# Mutating an antibody Fv against Helmi_02360

The target is the UPF0473 protein Helmi_02360 from Heliobacterium modesticaldum. Its site spans strands, loops and a helix, with aromatic and aliphatic side chains set among many acidic ones.

Target sequence: MDQEQENIIVLTDEDGNELEFEELDRVEVDGKEYAILLPLDDEEDEAIILRVEYEENGEEVFSHIEDDEEWEKVADFWQELSEEDGEEE

Starting Fv: VH: QVQLVQSGAEVKKPGASVKVSCKASGYTFTRHNMHWVRQAPGQGLEWMGYINPEKGRTKYHQNFKDRVTMTRDTSISTAYMELSRLRSDDTAVYYCARDKEPRSIIGVFEYWGQGTTVTVSS VL: DIVMSQSPSSLSASVGDRVTITCKSSQSLYDFWYDKELLAWYQQKPGKSPKLLIYWAKRLESGVPDRFSGSGSGTDFTLTISSLQPEDFATYYCQQYYSGVTFGQGTKLEIK

Numbering is sequential along each chain, not by an antibody scheme. All structures and effects are computed rather than measured. Each trial mutates the incumbent, the best design so far, and is judged against it.

## Trial 1: heavy-chain Asn52His/Ile106His

Heavy-chain Asn52 in CDR-H2 hydrogen-bonds to target Asp45, and Ile106 in CDR-H3 rests against target Asp45 and Glu46. With histidine at both positions, predicted binding is essentially unaffected, so the starting design stays.

His52 finds no steady partner and His106 keeps only Glu46. New contacts elsewhere, including heavy-chain Tyr50 against target Glu44, may offset the losses.

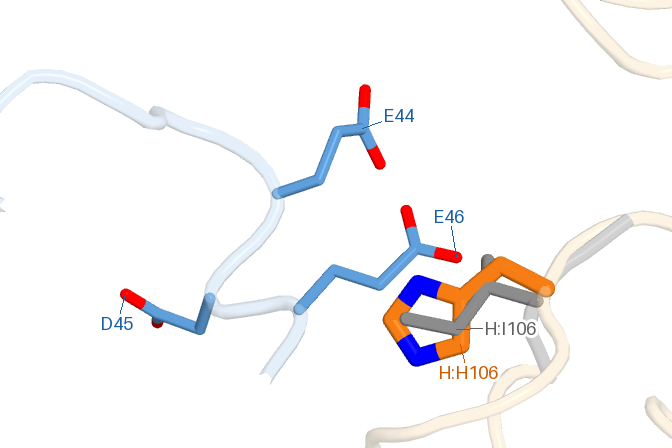
Heavy-chain Ile106His, with the old side chain gray, the new one orange, and target Glu44, Asp45 and Glu46 blue. Dashes in these pictures mark polar contacts in a single prediction; some don't hold up in repeat predictions, and the text doesn't count them.

## Trial 2: heavy-chain Pro102Tyr

Pro102 in CDR-H3 lies against Gln79 of the target helix. According to the prediction, the tyrosine variant binds better, and it becomes the incumbent.

The ring only grazes target Trp78 and Gln79, which hardly explains the gain. Replacing proline may relax the loop, and light-chain Asp35 also loses a close approach to the like charge of target Glu66.

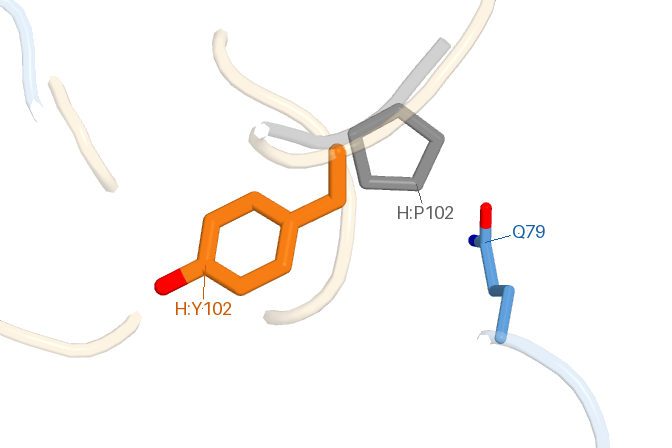
Heavy-chain Pro102Tyr beside target Gln79.

## Trial 3: light-chain Asp35Gly

Asp35 in CDR-L1 leans on target His64. On this prediction, glycine would weaken binding, so aspartate stays.

Little of the His64 contact survives, and glycine may also loosen the loop. New heavy-chain hydrogen bonds to the target backbone apparently do not compensate.

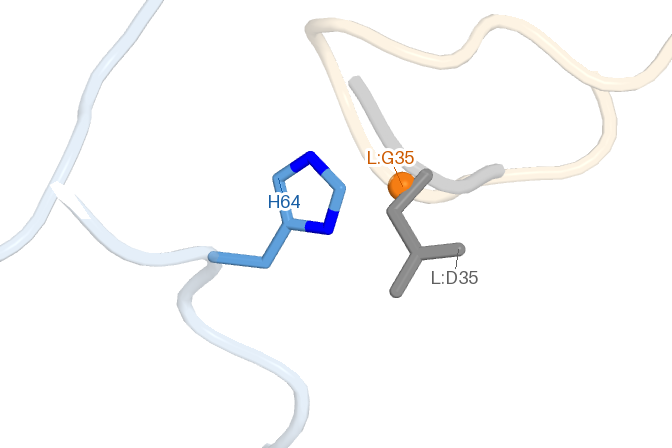
Light-chain Asp35Gly beside target His64.

## Trial 4: heavy-chain Arg103Ser

Arg103 in CDR-H3 makes a main-chain hydrogen bond with target Ala47 and lies against target Trp78. Predicted binding with serine is worse than the incumbent's.

The main-chain bond persists, but the Trp78 contact goes. Arginine's long side chain probably covers the indole in a way serine cannot.

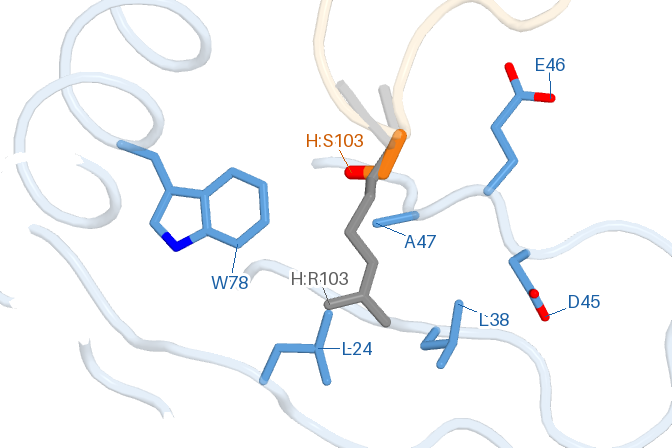
Heavy-chain Arg103Ser with target residues including Ala47 and Trp78.

## Trial 5: light-chain Phe32Asp

Phe32 in CDR-L1 nestles against target Asp13, Glu14 and His64, and its backbone hydrogen-bonds to His64. With aspartate here, predicted binding is greatly diminished.

The complex cannot be modelled reliably, so there are no new contacts to interpret. Losing the ring while placing a carboxylate beside two acids is a plausible cause.

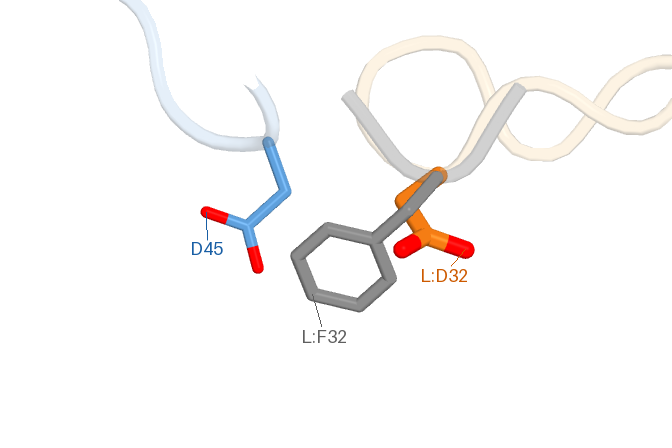
Light-chain Phe32Asp, with the old binder laid onto the new pose and target Asp45 drawn.

## Trial 6: heavy-chain Glu101Arg / light-chain Phe32Ser

Heavy-chain Glu101 in CDR-H3 sits near the like charge of target Asp76, while light-chain Phe32 covers target Asp13, Glu14 and His64. The double variant is predicted to bind worse than the incumbent.

Arg101 forms salt bridges with target Glu72 and Asp76, but Ser32 keeps only its backbone bond, and light-chain Tyr34 lets go of target Ala47 and Ile48. The light-chain losses may outweigh the bridges, though neither mutation is tested alone.

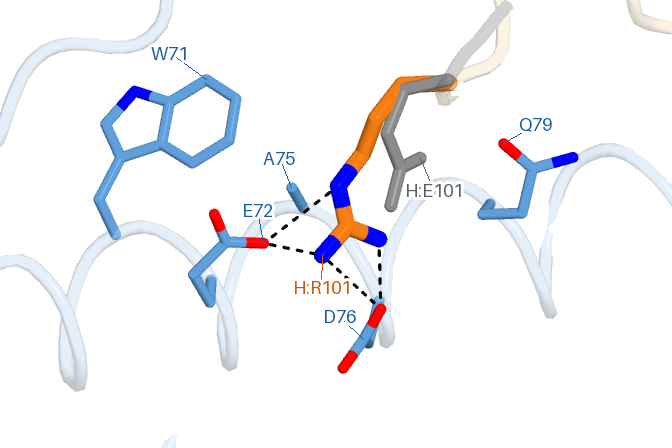
Heavy-chain Glu101Arg with target Trp71, Glu72, Ala75, Asp76 and Gln79.

## Trial 7: light-chain Lys36Arg

Lys36 in CDR-L1 forms a salt bridge with target Asp68. In the model, arginine makes binding much stronger, and the mutation is carried forward.

Arg36 keeps the bridge, hydrogen-bonds to the backbone of target Ile65 and Glu66, and lies against Trp71. Its flat guanidinium, with several donors, probably engages more partners at once than lysine's amine can.

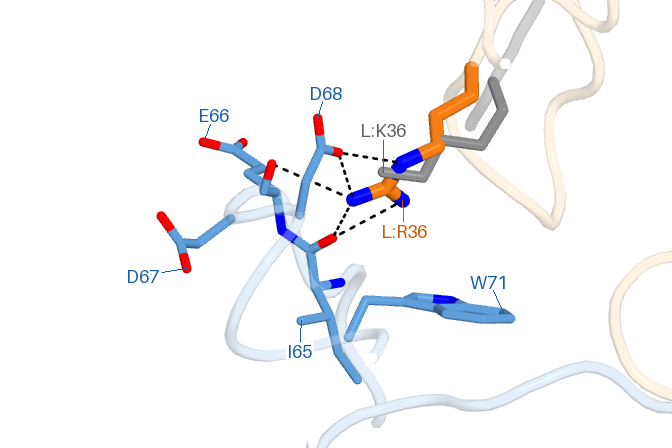
Light-chain Lys36Arg with target Ile65, Glu66, Asp67, Asp68 and Trp71.

## Trial 8: heavy-chain Ile106Asp

Ile106 now rests against target Glu44 and Glu46. Expected binding with aspartate is slightly worse than the incumbent's.

Asp106 gives up that packing and brings its charge close to Glu46. A new salt bridge from heavy-chain Lys55 to target Glu44 may soften the penalty.

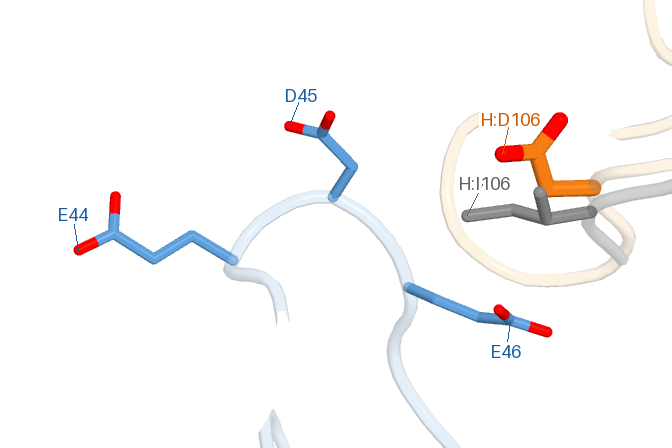
Heavy-chain Ile106Asp beside target Glu44, Asp45 and Glu46.

## Trial 9: heavy-chain Arg31Phe/Glu110Gln

Arg31 in CDR-H1 touches target Ser82 and hydrogen-bonds to its backbone, while Glu110 in CDR-H3 has no steady target partner. Predicted binding is enhanced by the pair of mutations, and both join the incumbent.

Phe31 spreads across target Gln79, Ser82 and Glu83, and heavy-chain Tyr102 gains a hydrogen bond to Ser82. Gln110 still has no steady partner, but removes a negative charge from the binder of an acidic protein. Packing, charge or both could be responsible.

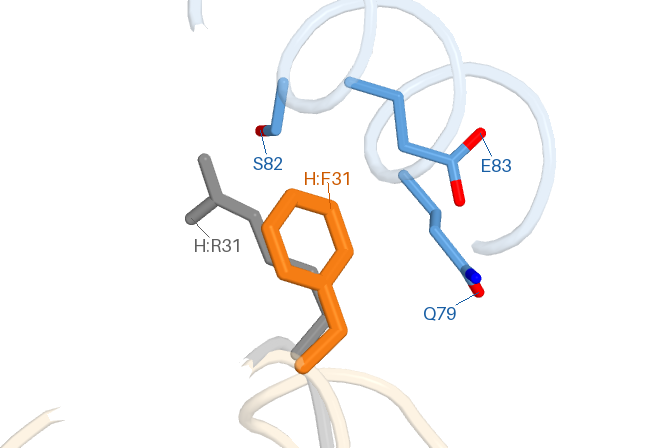
Heavy-chain Arg31Phe beside target Gln79, Ser82 and Glu83.

## Trial 10: light-chain Trp33Arg

Trp33 in CDR-L1 covers a largely hydrophobic patch formed by target Leu11, Asp13, Leu19, Phe21 and Ile48. According to the prediction, the arginine variant binds worse.

Arg33 bridges to target Glu44 and Glu46 but retains only Phe21 and Ile48 of the patch, and neighbouring light-chain Phe32 loses packing too. Charge pairing seems a poor substitute for the broad indole.

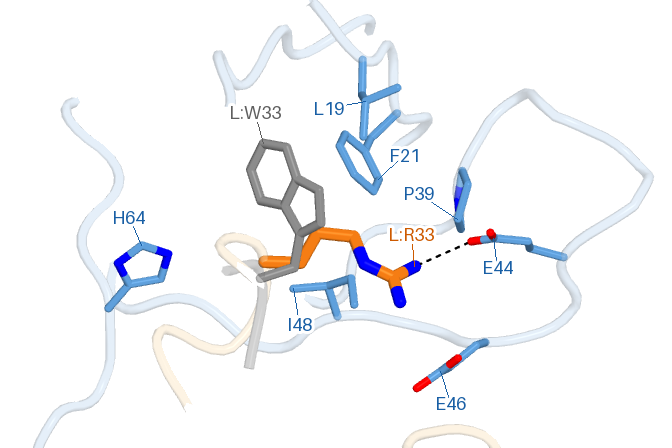
Light-chain Trp33Arg with target residues including Leu19, Phe21, Glu44, Glu46 and Ile48.

## Trial 11: heavy-chain Ile105Ala / light-chain Arg36Lys

Heavy-chain Ile105 in CDR-H3 and light-chain Arg36 both touch target Trp71, and the arginine also holds target Ile65, Glu66 and Asp68. On this prediction, the two mutations would weaken binding.

Lys36 keeps only the Asp68 bridge, while Ala105 leaves Trp71 and makes a backbone hydrogen bond to target Glu46. Trial 7 suggests the return to lysine is costly, but alanine's share cannot be separated.

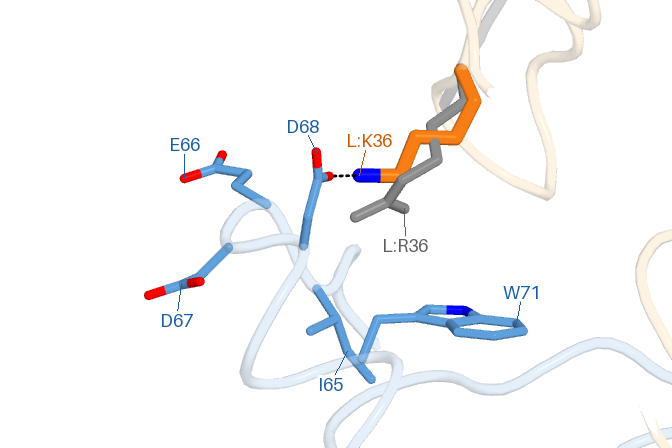
Light-chain Arg36Lys with target Ile65, Glu66, Asp67, Asp68 and Trp71.

## Trial 12: heavy-chain Ser104Val / light-chain Phe32Tyr

Heavy-chain Ser104 in CDR-H3 touches target Trp71, and light-chain Phe32 meets target Asp13, Glu14 and His64. Computed binding for the double variant is about equal to that of the incumbent, which stays.

Tyr32 reproduces phenylalanine's contacts, suggesting that either ring fits. Val104 adds target Ala47 and Ile49, but heavy-chain Phe31 and Tyr102 each lose a helix contact, perhaps cancelling the gain.

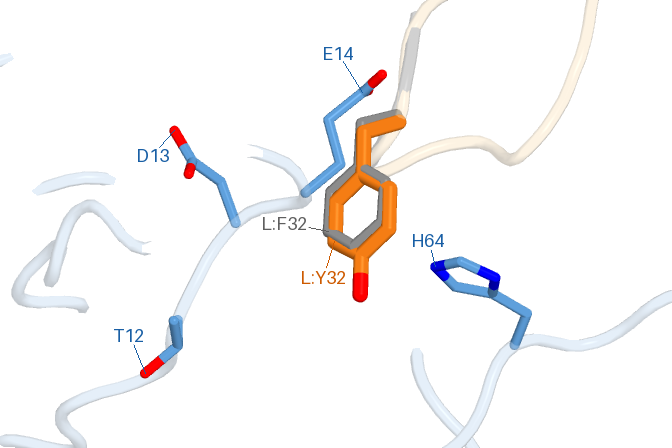
Light-chain Phe32Tyr with target Thr12, Asp13, Glu14 and His64.

## Trial 13: light-chain Trp56Lys

Trp56 in CDR-L2 lies across target Asp68, Trp71 and Glu72. With lysine in its place, predicted binding is diminished.

Lys56 offers only a salt bridge to Asp68, while light-chain Tyr34 loses target Trp71 and light-chain Arg36 its bond to target Ile65. The indole probably both covers the helix and supports these neighbours.

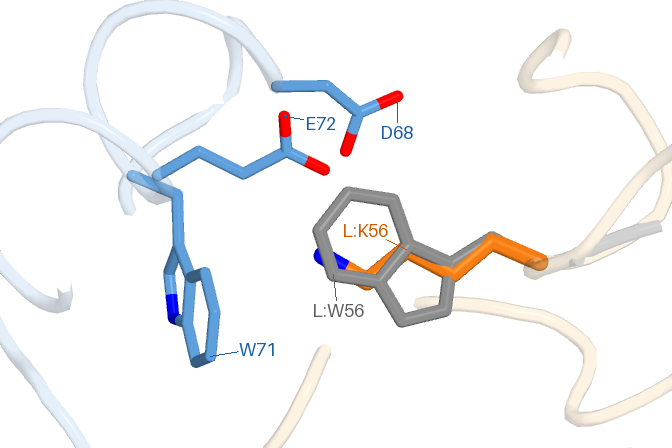
Light-chain Trp56Lys beside target Asp68, Trp71 and Glu72.

## Trial 14: heavy-chain Ile106Gly / light-chain Phe32Glu

Heavy-chain Ile106 contacts target Glu44 and Glu46, and light-chain Phe32 sits against target Asp13, Glu14 and His64. The double variant is predicted to bind far worse than the incumbent.

No trustworthy arrangement emerges. An acid at position 32 recalls trial 5, although losing the isoleucine side chain may contribute.

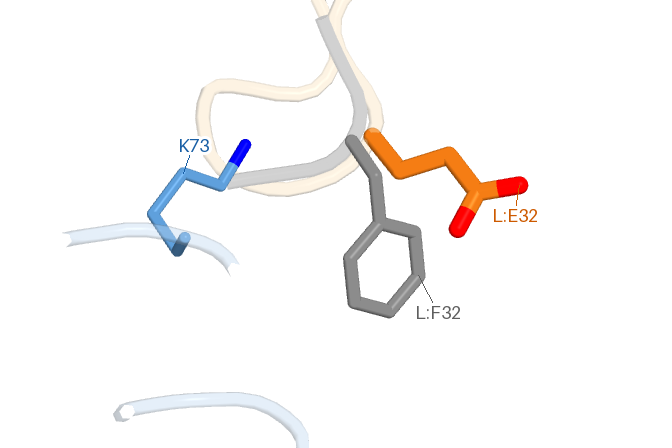
Light-chain Phe32Glu, with the old binder laid onto the new pose and target Lys73 drawn.

## Trial 15: light-chain Asp35Gly

Asp35 now hydrogen-bonds to target His64 as well as touching it, and lies near the like charge of target Glu66. In the model, glycine makes binding weaker in this background too.

Gly35 only brushes His64. That contact, or the restraint aspartate puts on the loop, seems worth more than relief from repulsion.

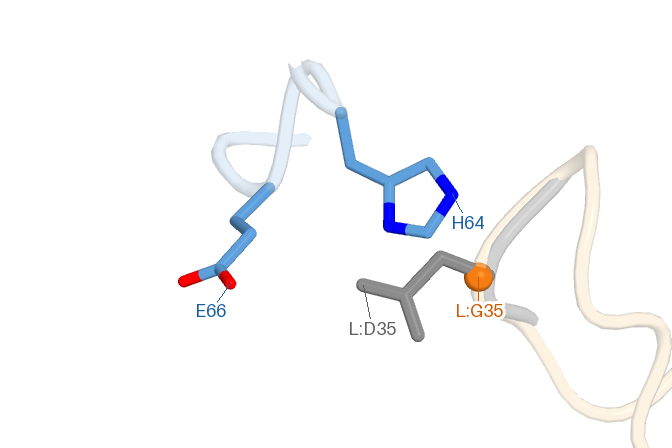
Light-chain Asp35Gly beside target His64 and Glu66.

## Trial 16: light-chain Phe32Thr

Phe32 still spans target Asp13, Glu14 and His64. Predicted binding with threonine is far worse than the incumbent's.

The Fv cannot be placed with confidence. Since threonine is neutral, repulsion alone is unlikely to explain this position's sensitivity, and the missing ring is the common factor.

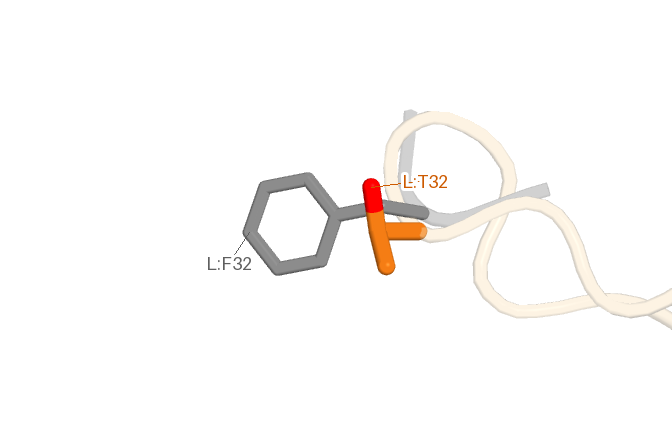
Light-chain Phe32Thr, with the old binder laid onto the new pose and no target residue near enough to draw.

## Trial 17: heavy-chain Ser104Ile

Ser104 touches only target Trp71. According to the prediction, the isoleucine variant binds worse.

Ile104 also reaches target Ile49, Ala75 and Trp78, but heavy-chain Phe31 loses target Gln79 and heavy-chain Tyr102 its bond to target Ser82. The same losses accompany valine in trial 12, so bulk here may displace neighbouring residues from the helix.

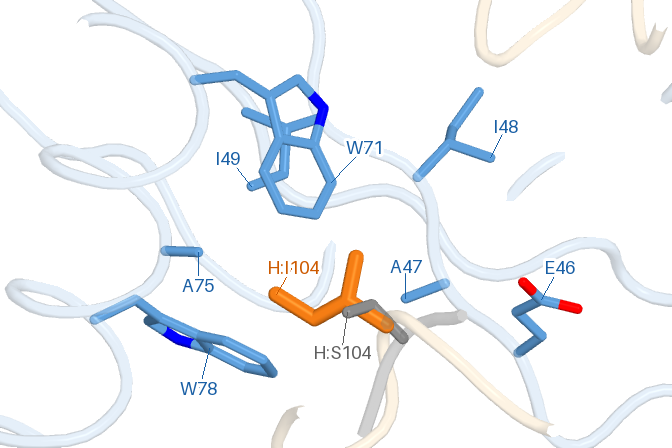
Heavy-chain Ser104Ile with target residues including Ile49, Trp71, Ala75 and Trp78.

## Heavy-chain Arg31Phe/Pro102Tyr/Glu110Gln with light-chain Lys36Arg

The best design is the incumbent from trial 9. Its interface is confidently modelled, and it is predicted to bind far better than the start.

Final Fv: VH: QVQLVQSGAEVKKPGASVKVSCKASGYTFTFHNMHWVRQAPGQGLEWMGYINPEKGRTKYHQNFKDRVTMTRDTSISTAYMELSRLRSDDTAVYYCARDKEYRSIIGVFQYWGQGTTVTVSS VL: DIVMSQSPSSLSASVGDRVTITCKSSQSLYDFWYDRELLAWYQQKPGKSPKLLIYWAKRLESGVPDRFSGSGSGTDFTLTISSLQPEDFATYYCQQYYSGVTFGQGTKLEIK

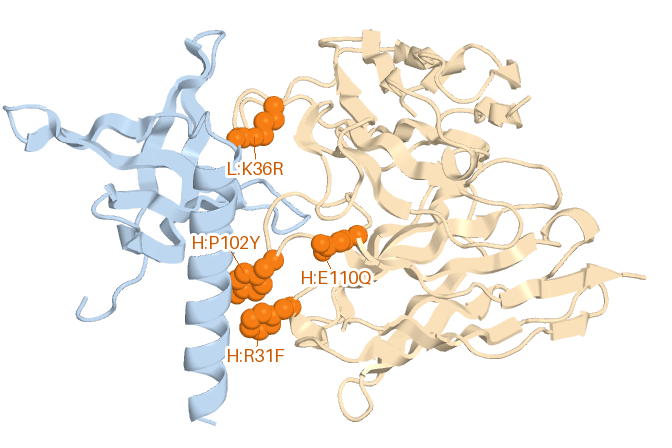
The final complex, with the target pale blue, the binder pale orange and the mutated side chains as orange spheres.

## What this target wants

The predictions favor light-chain aromatics: phenylalanine, or perhaps tyrosine, at 32 against target His64, tryptophan at 33 on the hydrophobic strands, and tryptophan at 56 on the helix. They prefer aspartate to glycine at light-chain 35, and strongly prefer arginine to lysine at 36, where it reaches the target backbone, Asp68 and Trp71 together.

On the heavy chain, they favor tyrosine at 102 and arginine at 103 near target Trp78, a small residue at 104, and isoleucine slightly over aspartate at 106. Phenylalanine at 31 and glutamine at 110 are supported only as a pair.

They argue most strongly against removing the ring at light-chain 32. Acidic as this target is, they also disfavor trading either of those tryptophans for a salt bridge: a basic side chain appears most useful where it adds packing and hydrogen bonds without sacrificing an aromatic contact.